User: What is the target, and where is the site?

Reply: It is a DUF6968 family protein from an unclassified Neisseria, possibly just one domain. The site spans a strand, roughly target K56 to G64, a helix from Q69 to A85, and nearby loops.

User: Here is the target: MTKTALLSRHNAFAHRVLEVAGQPGETVEVFIGKPEIYHDNEEEWIRHYRIVGAGKDFNFGVIGIDGIQALQHALTLIDASIIGADMQLTWLGQDDLGFVKSETS

And the starting minibinder: QRIKDLVYKLLDKLEKSSDKRSVRIFVNYFRQNLDEEFDQDPRAFLVVFSVHLRLVLFTNKKQYEEFEEAVEEFIEELQ

Computed backbone of the complex, before any changes:
């Protein structure tokens, strides 16, 4: 568990490149890993995500009752990480980073 | 260091107050990873920790209210 390979484009399930607002060429990369069954447990799933760039390298495991919930939670927590770190990021030139639909919450 | 100690204290309270497996897994995961991620960016960690905890507890509103009191006690101790 403690020796988990860091997520990268080579082992991640999904990857997105974001830009730091007002600093062209400065990027923050987000990786989402494959869902895993947590330890000796058939009922709980864990999915890791990584946010790296702009002096940060966040690595978190996200718990869900299945792989779908863990993915939904990962998207929510990615937003929370960016907000908590006070990162000003854009995706495709837009402030909406596309992880969580803001209109439904 | 003091805030980190309060996070560990909250984790202990959560473990004692619930028999749910998801809470136990949550507590065990954060105990193993707290030092490294907290030290990197304490504010980001606390936001993520708070949101993750709420997501884990969402399925039972009575339990959520019980843990909300524990979270409020934790915040009070941060003062």
């Amino acid at each position: 568990m403690t020796k988990t390979a860091l997520l990268s484009r080579h082992n991640a399930f999904a990857h997105r490149v974001l830009e730091v607002a007002g600093q062209p060429g400065e990027t923050v990369e987000v990786f989402i890993g494959k869902p895993e069954i947590y330890h000796d447990n058939e009922e709980e799933w864990i999915r890791h995500y990584r946010i790296v760039g702009a002096g940060k390298d966040f690595n978190f495991g996200v718990i869900g009752i299945d792989g779908i919930q863990a993915l939904q939670h990962a998207l929510t927590l990615i937003d929370a990480s960016i907000i908590g770190a006070d990162m000003q990021l854009t995706w495709l030139g837009q402030d909406d980073l596309g992880f969580v639909k803001s209109e439904t919450s | 260091q003091r805030i980190k100690d309060l996070v560990y204290k909250l984790l202990d309270k959560l473990e004692k107050s619930s028999d749910k497996r998801s809470v136990r897994i949550f507590v065990n995961y954060f105990r193993q990873n707290l030092d490294e991620e907290f030290d990197q960016d304490p504010r980001a960690f606390l936001v993520v920790f708070s949101v993750h905890l709420r997501l884990v507890l969402f399925t039972n509103k009575k339990q959520y209210e019980e843990f909300e009191e524990a979270v409020e006690e934790f915040i009070e101790e941060l003062q």

Reply: Every structure and binding change discussed here is a computational prediction, not an observation. Substitutions are always in the binder.

User: Trial 1 makes Q40N and V51M. Q40 hydrogen-bonds to the backbone of target D57 and touches F58, while V51 meets target L77 and A80. What happens?

Reply: Predicted binding is reduced, so the start remains the running best. No reliable pose emerges to show whether the shorter amide or the longer methionine is responsible.

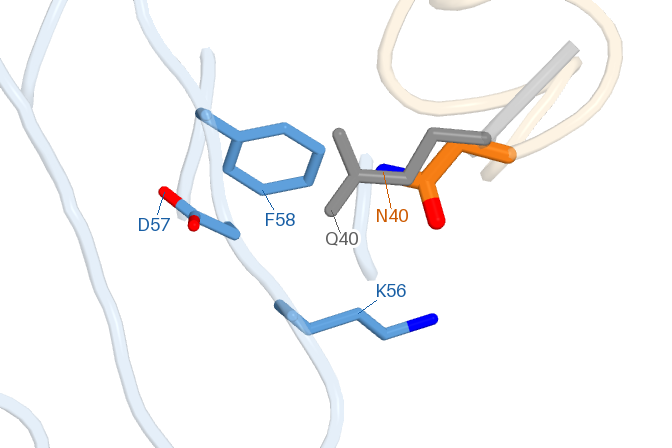
Q40N near target K56, D57 and F58, with old side chains gray, new ones orange and target residues blue. The close-ups each come from a single predicted structure, whose polar contacts are dashed; the description keeps to bonds found in a majority of the models.

User: Trial 2 combines E37I, R43A, V48L and L55W. E37 touches target F60, R43 target G84, V48 target F60, A80 and S81, and L55 target H73, T76 and L77.

Reply: This is a far poorer predicted binder, again without a trustworthy pose. Larger side chains at 48 and 55 might crowd the target helix, but neither is tested alone.

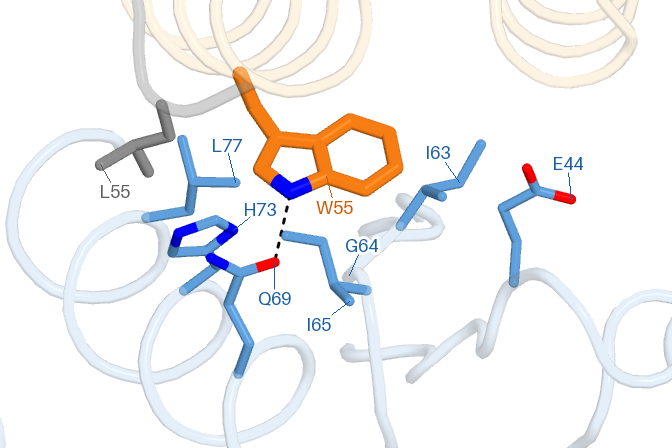
L55W with target I63, Q69, H73 and L77.

User: Trial 3 makes I25A and D41N. I25 lies against target Y38, E44 and I63, and D41 touches target F58 and forms a salt bridge with K56.

Reply: The pair is predicted to be beneficial and becomes the running best. A25 keeps only target E44, and N41 only target F58. Binder Y29 now reaches target Y38 and I63, and binder E37 hydrogen-bonds to the backbone of target G61. The small alanine may let its helix settle closer, and the salt bridge seems dispensable.

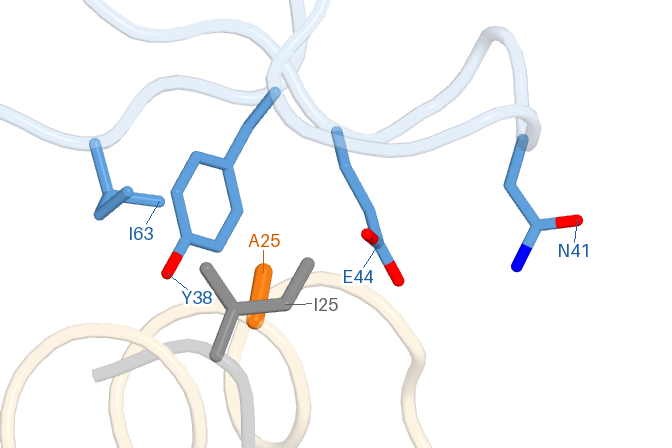
I25A with target Y38, E44 and I63.

User: Trial 4 tries E37W and V48I. Besides that G61 bond, E37 touches target F60, and V48 sits among target F60, L77, A80 and S81.

Reply: The design is inferior by the score. I48 keeps the same neighbours, while W37 covers target F60 and G61 and bonds to the N59 backbone. Binder Y29 trades its backbone bond with target G61 for one to H48, so the added bulk may shift the interface.

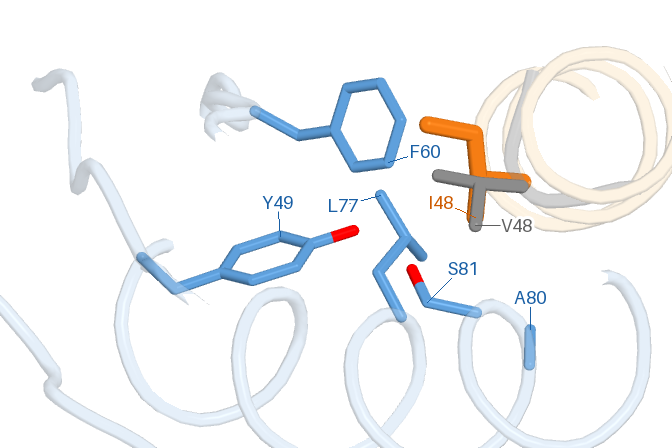
V48I with target F60, L77, A80 and S81.

User: In trial 5 it is Y29W and E37Y. Y29 touches target Y38, I46, G61 and I63, and, like E37, bonds to the G61 backbone.

Reply: Predicted binding drops. Both replacements keep those contacts, and W29 adds a backbone bond to target Y38. However, binder A44 and F45 leave target F60, and binder Q40 loses a bond to target N59. Larger rings may loosen the neighbouring packing.

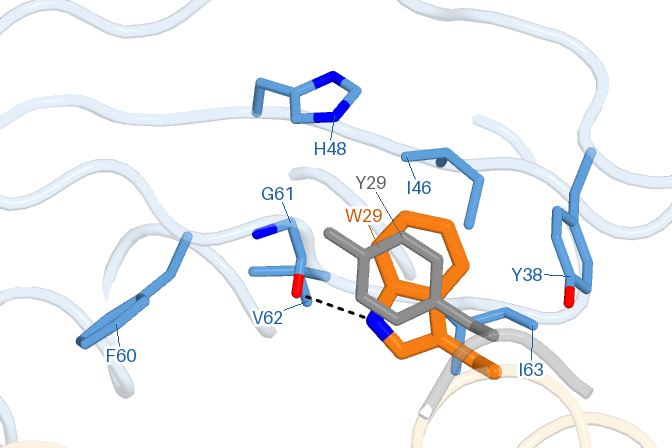
Y29W with target Y38, I46, G61 and I63.

User: Trial 6 brings N33S and V47L. N33 has no lasting target contact, and V47 rests on target A80 and G84.

Reply: They are predicted to be about neutral, and the running best stays. S33 remains out of contact. L47 adds target I83, perhaps offset by binder N41 and A44 losing target F58 and F60, respectively.

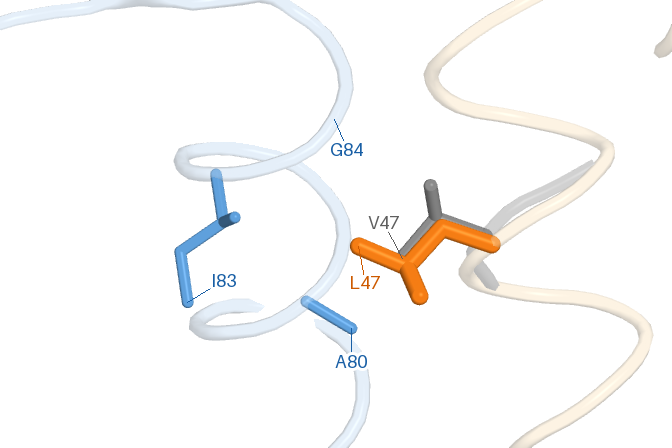
V47L with target A80, I83 and G84.

User: Trial 7 makes A25L, Y29N, E37G and A44R. A25 touches target E44, Y29 and E37 flank target G61, and A44 meets target F58, F60 and A85.

Reply: The result is a poorer predicted binder. L25 reaches target I63, and R44 bonds to target S81 and G84 but leaves F60. N29 keeps the G61 bond without the ring's packing, and G37 has no stable contact. The new bonds probably cannot repay the lost packing, and glycine may also weaken the helix.

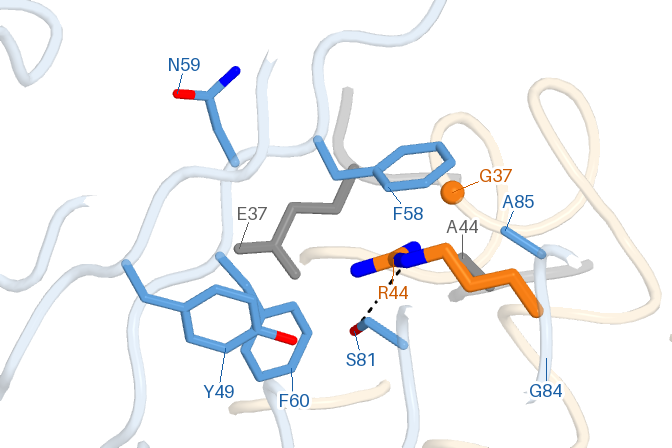
A44R and E37G with target F58, F60, S81 and G84.

User: What about trial 8, E37D and Q40K? E37 still contacts target F60 and G61, and Q40 touches target F58 and bonds to N59.

Reply: Together they are predicted to be deleterious. The shorter D37 keeps target F60 but loses the G61 bond, and K40 only grazes target D57 and N59. Losing hydrogen bonds at both positions along the strand is a plausible cause.

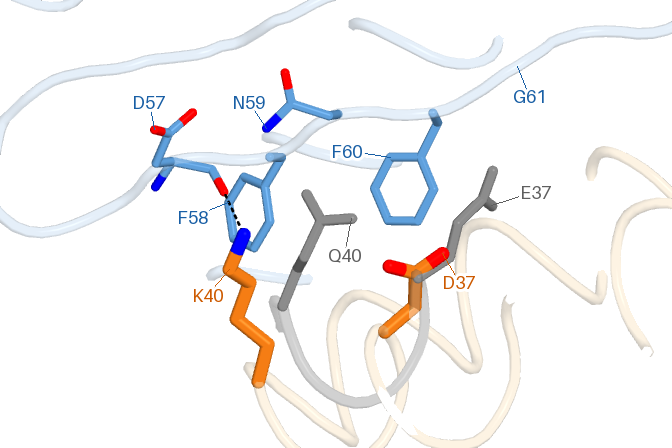
E37D and Q40K with target D57 through G61.

User: Trial 9 makes S22L, N28D, R43G and V51T. S22 brushes target I63, N28 target Y38, and R43 target G84 and D86, while V51 lies against target L77.

Reply: Predicted binding improves, giving a new running best. L22 sits against target G64 and I65, and D28 hydrogen-bonds to target Y38. G43 stays marginal, and T51 keeps target L77. The new hydrophobic contact and bond may both help, though neither is isolated.

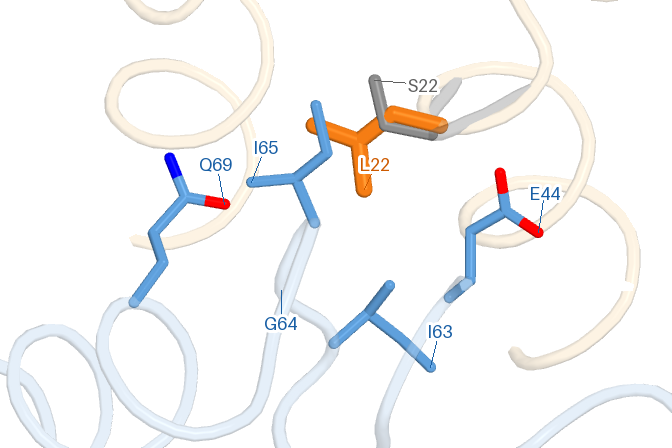
S22L with target I63, G64 and I65.

User: Trial 10 pairs Y29F with H52I. Y29 lies among target Y38, I46, G61 and I63 and bonds to the G61 backbone. H52 touches target V62, I63 and L77 and bonds to the I63 backbone.

Reply: Predicted binding is sharply reduced, with no dependable pose. Neither new side chain can donate a hydrogen bond, so the binder may lose its anchors on the strand.

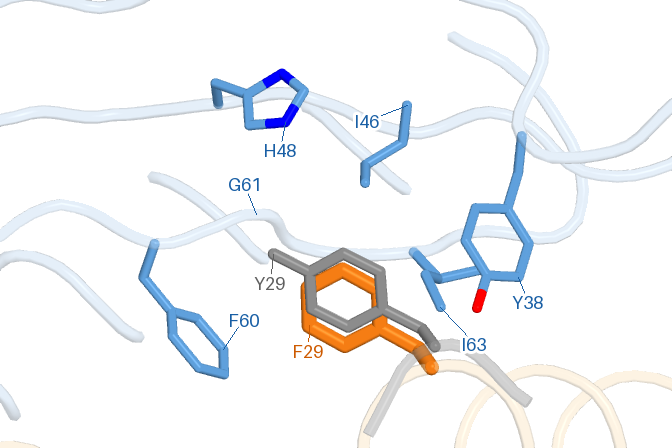
Y29F with target Y38, I46, G61 and I63.

User: Trial 11 makes Q1S and F30Y. Q1 has no regular target contact, and F30 just skims target G61.

Reply: This is a much better predicted binder and the new running best. S1 stays away, Y30 still only skims target G61, and binder F45 loses target F60. The contacts do not explain the gain.

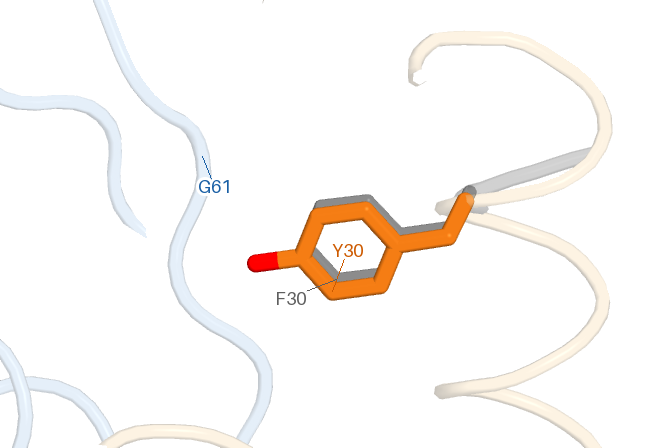
F30Y with target G61.

User: Trial 12 combines A44N, V47H, H52Y and V56I. A44 nestles by target F58, F60, S81, G84 and A85, and V47 by target A80 and G84. H52 contacts target V62, I63 and L77, and V56 grazes target I63 and H73.

Reply: The set is far inferior by the score. N44 loses target F60, H47 adds target I83, Y52 keeps histidine's contacts and bond, and I56 stays peripheral. Binder T59 loses its bond to target Q69. Larger polar groups may fit this mostly nonpolar surface poorly.

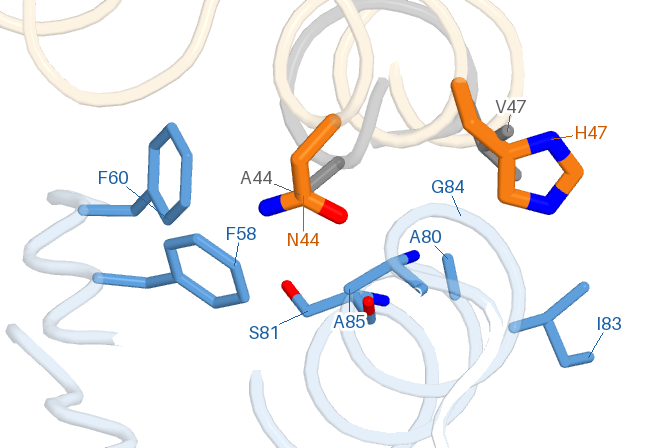
A44N and V47H with target F58, F60, A80, I83 and G84.

User: Trial 13 makes I3H, Y8K, Q32K and L53V. Only Q32 approaches the target, lightly, at Y38.

Reply: The design is superior by the score and becomes the running best. K32 is still marginal, and the others make no stable target contact. Binder F45 regains target F60, while binder Q40 loses one bond to target N59. Any effect is probably indirect.

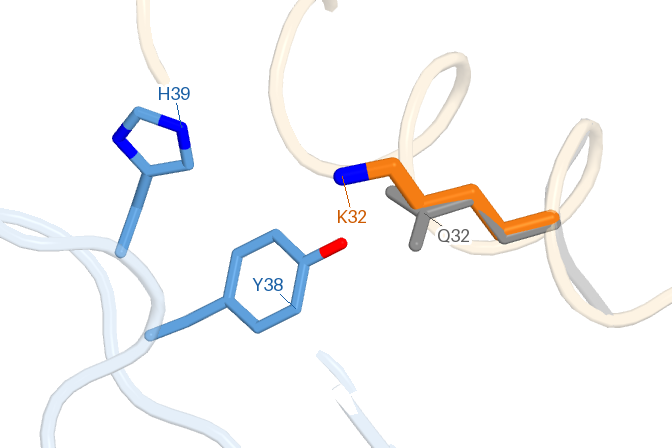
Q32K with target Y38 and H39.

User: Trial 14 tries K9R and S17E, both in the first helix, where neither holds a target contact.

Reply: They are predicted to be strongly deleterious. Neither new residue engages the target, yet binder Y29, E37 and Q40 lose contacts with target I63, G61 and F58, respectively. The pose seems to shift, for unclear reasons.

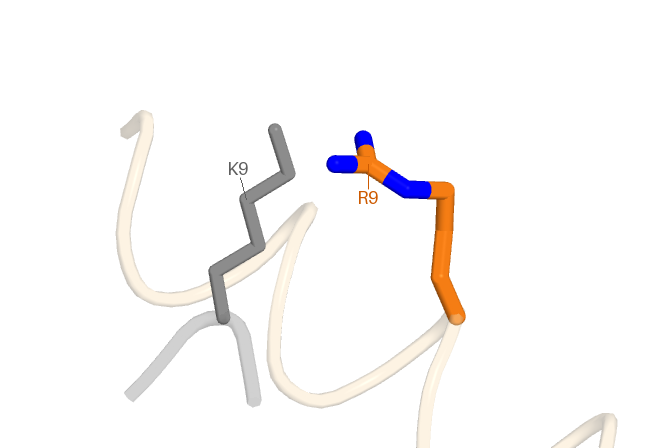
K9R, with the old binder laid onto the new pose and no target residue close enough to draw.

User: Trial 15 makes D28V, E37I, G43Q and H52W. D28 bonds to target Y38, E37 to target G61 and H52 to target I63, while G43 grazes target G84 and A85.

Reply: Predicted binding falls steeply. All three bonds disappear, and Q43 remains marginal. I37 keeps target F60, but W52 keeps only target L77, giving up V62 and I63. Tryptophan may be too large to sit between strand and helix.

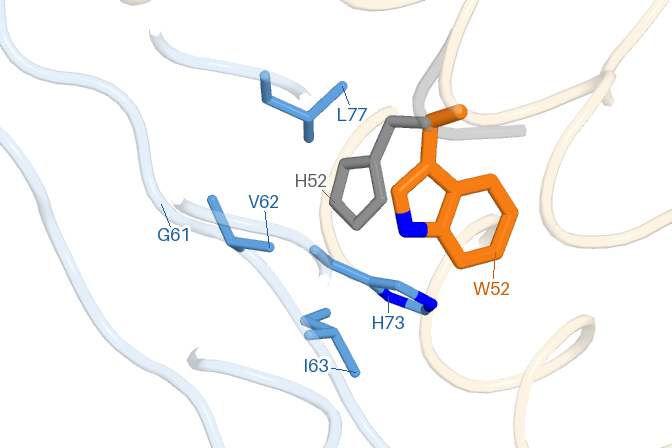
H52W with target V62, I63, H73 and L77.

User: Trial 16 is E37Q with E76K. E37 contacts target F60 and G61, and E76 has no persistent target contact.

Reply: It is a poorer predicted binder. Q37 keeps target F60 but not the G61 bond, and K76 stays out of contact. The lost bond or the shift toward positive charge could contribute, but the cause is uncertain.

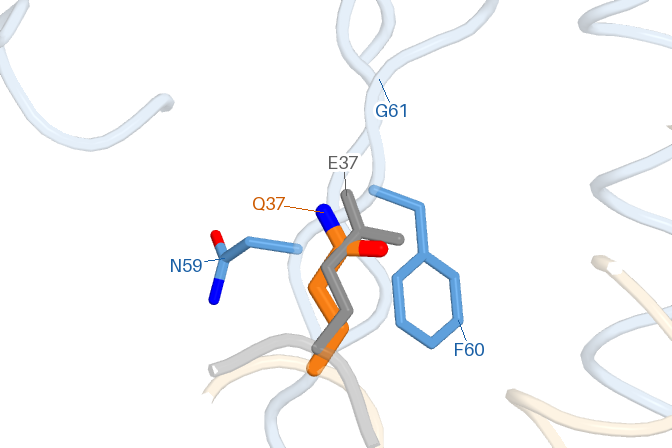
E37Q with target N59, F60 and G61.

User: Trial 17 makes D28S, E37L, V47A and V56I. D28 and E37 bond to target Y38 and G61, V47 touches target A80 and G84, and V56 brushes target I63 and H73.

Reply: Predicted binding is essentially unchanged, so the running best stands. Both bonds go, though L37 keeps target F60. A47 retains target A80, I56 now leans on target I63, and binder Q40 regains a bond to target N59. These gains may compensate, and neither lost bond appears essential.

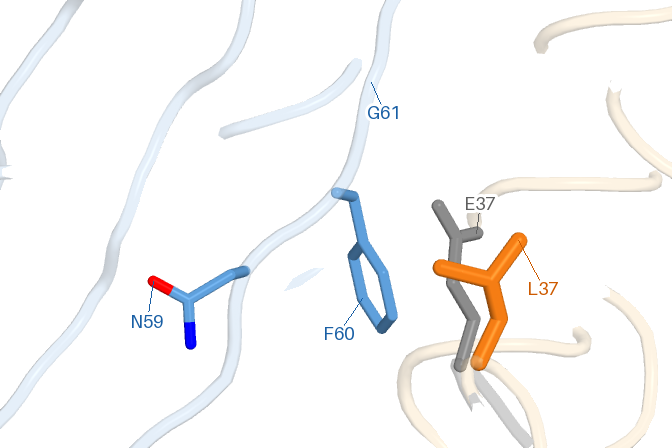
E37L with target N59, F60 and G61.

User: Which design is best overall?

Reply: The one from trial 13, which also carries the substitutions of trials 3, 9 and 11. It is a far better predicted binder than the start, with a confidently modelled interface.

Its sequence is: SRHKDLVKKLLDKLEKSSDKRLVRAFVDYYRKNLDEEFDQNPGAFLVVFSTHVRLVLFTNKKQYEEFEEAVEEFIEELQ

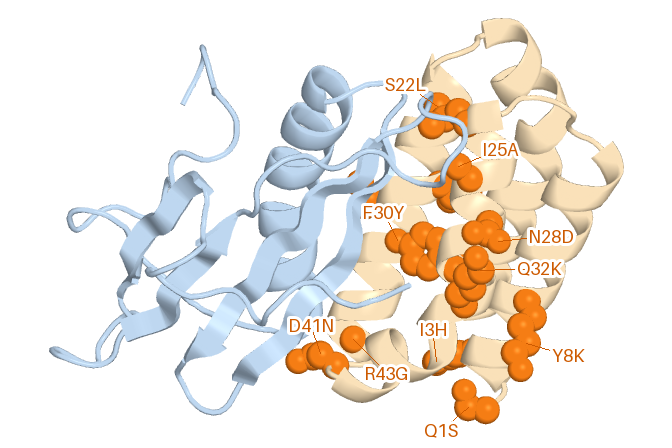
The final complex, with the target pale blue, the binder pale orange and side chains that differ from the start as orange spheres.

User: So what does this target want from a binder?

Reply: The predictions favor side chains that pack against the target's strand while bonding to its backbone: binder Y29 at target G61, binder H52 at target I63 and binder Q40 at target N59. Every trial replacing one of these lowers predicted binding, though always alongside other substitutions.

They also favor compact nonpolar residues, binder A44 and V48, where target F58 and F60 meet the helix, with binder T51 and L55 against target L77. At the other end, the best design has a small residue at binder 25 and leucine at 22, against target G64 and I65. Binder E37 suits target F60 and G61, although leucine is tolerated in one combination, and position 47 accepts alanine or leucine.

The predictions argue against large rings at binder 37 and 52, bigger polar residues at 44, and removing the hydrogen-bond donors at 29 and 52 together. Positions away from the interface also need care, since they accompany large predicted changes in both directions.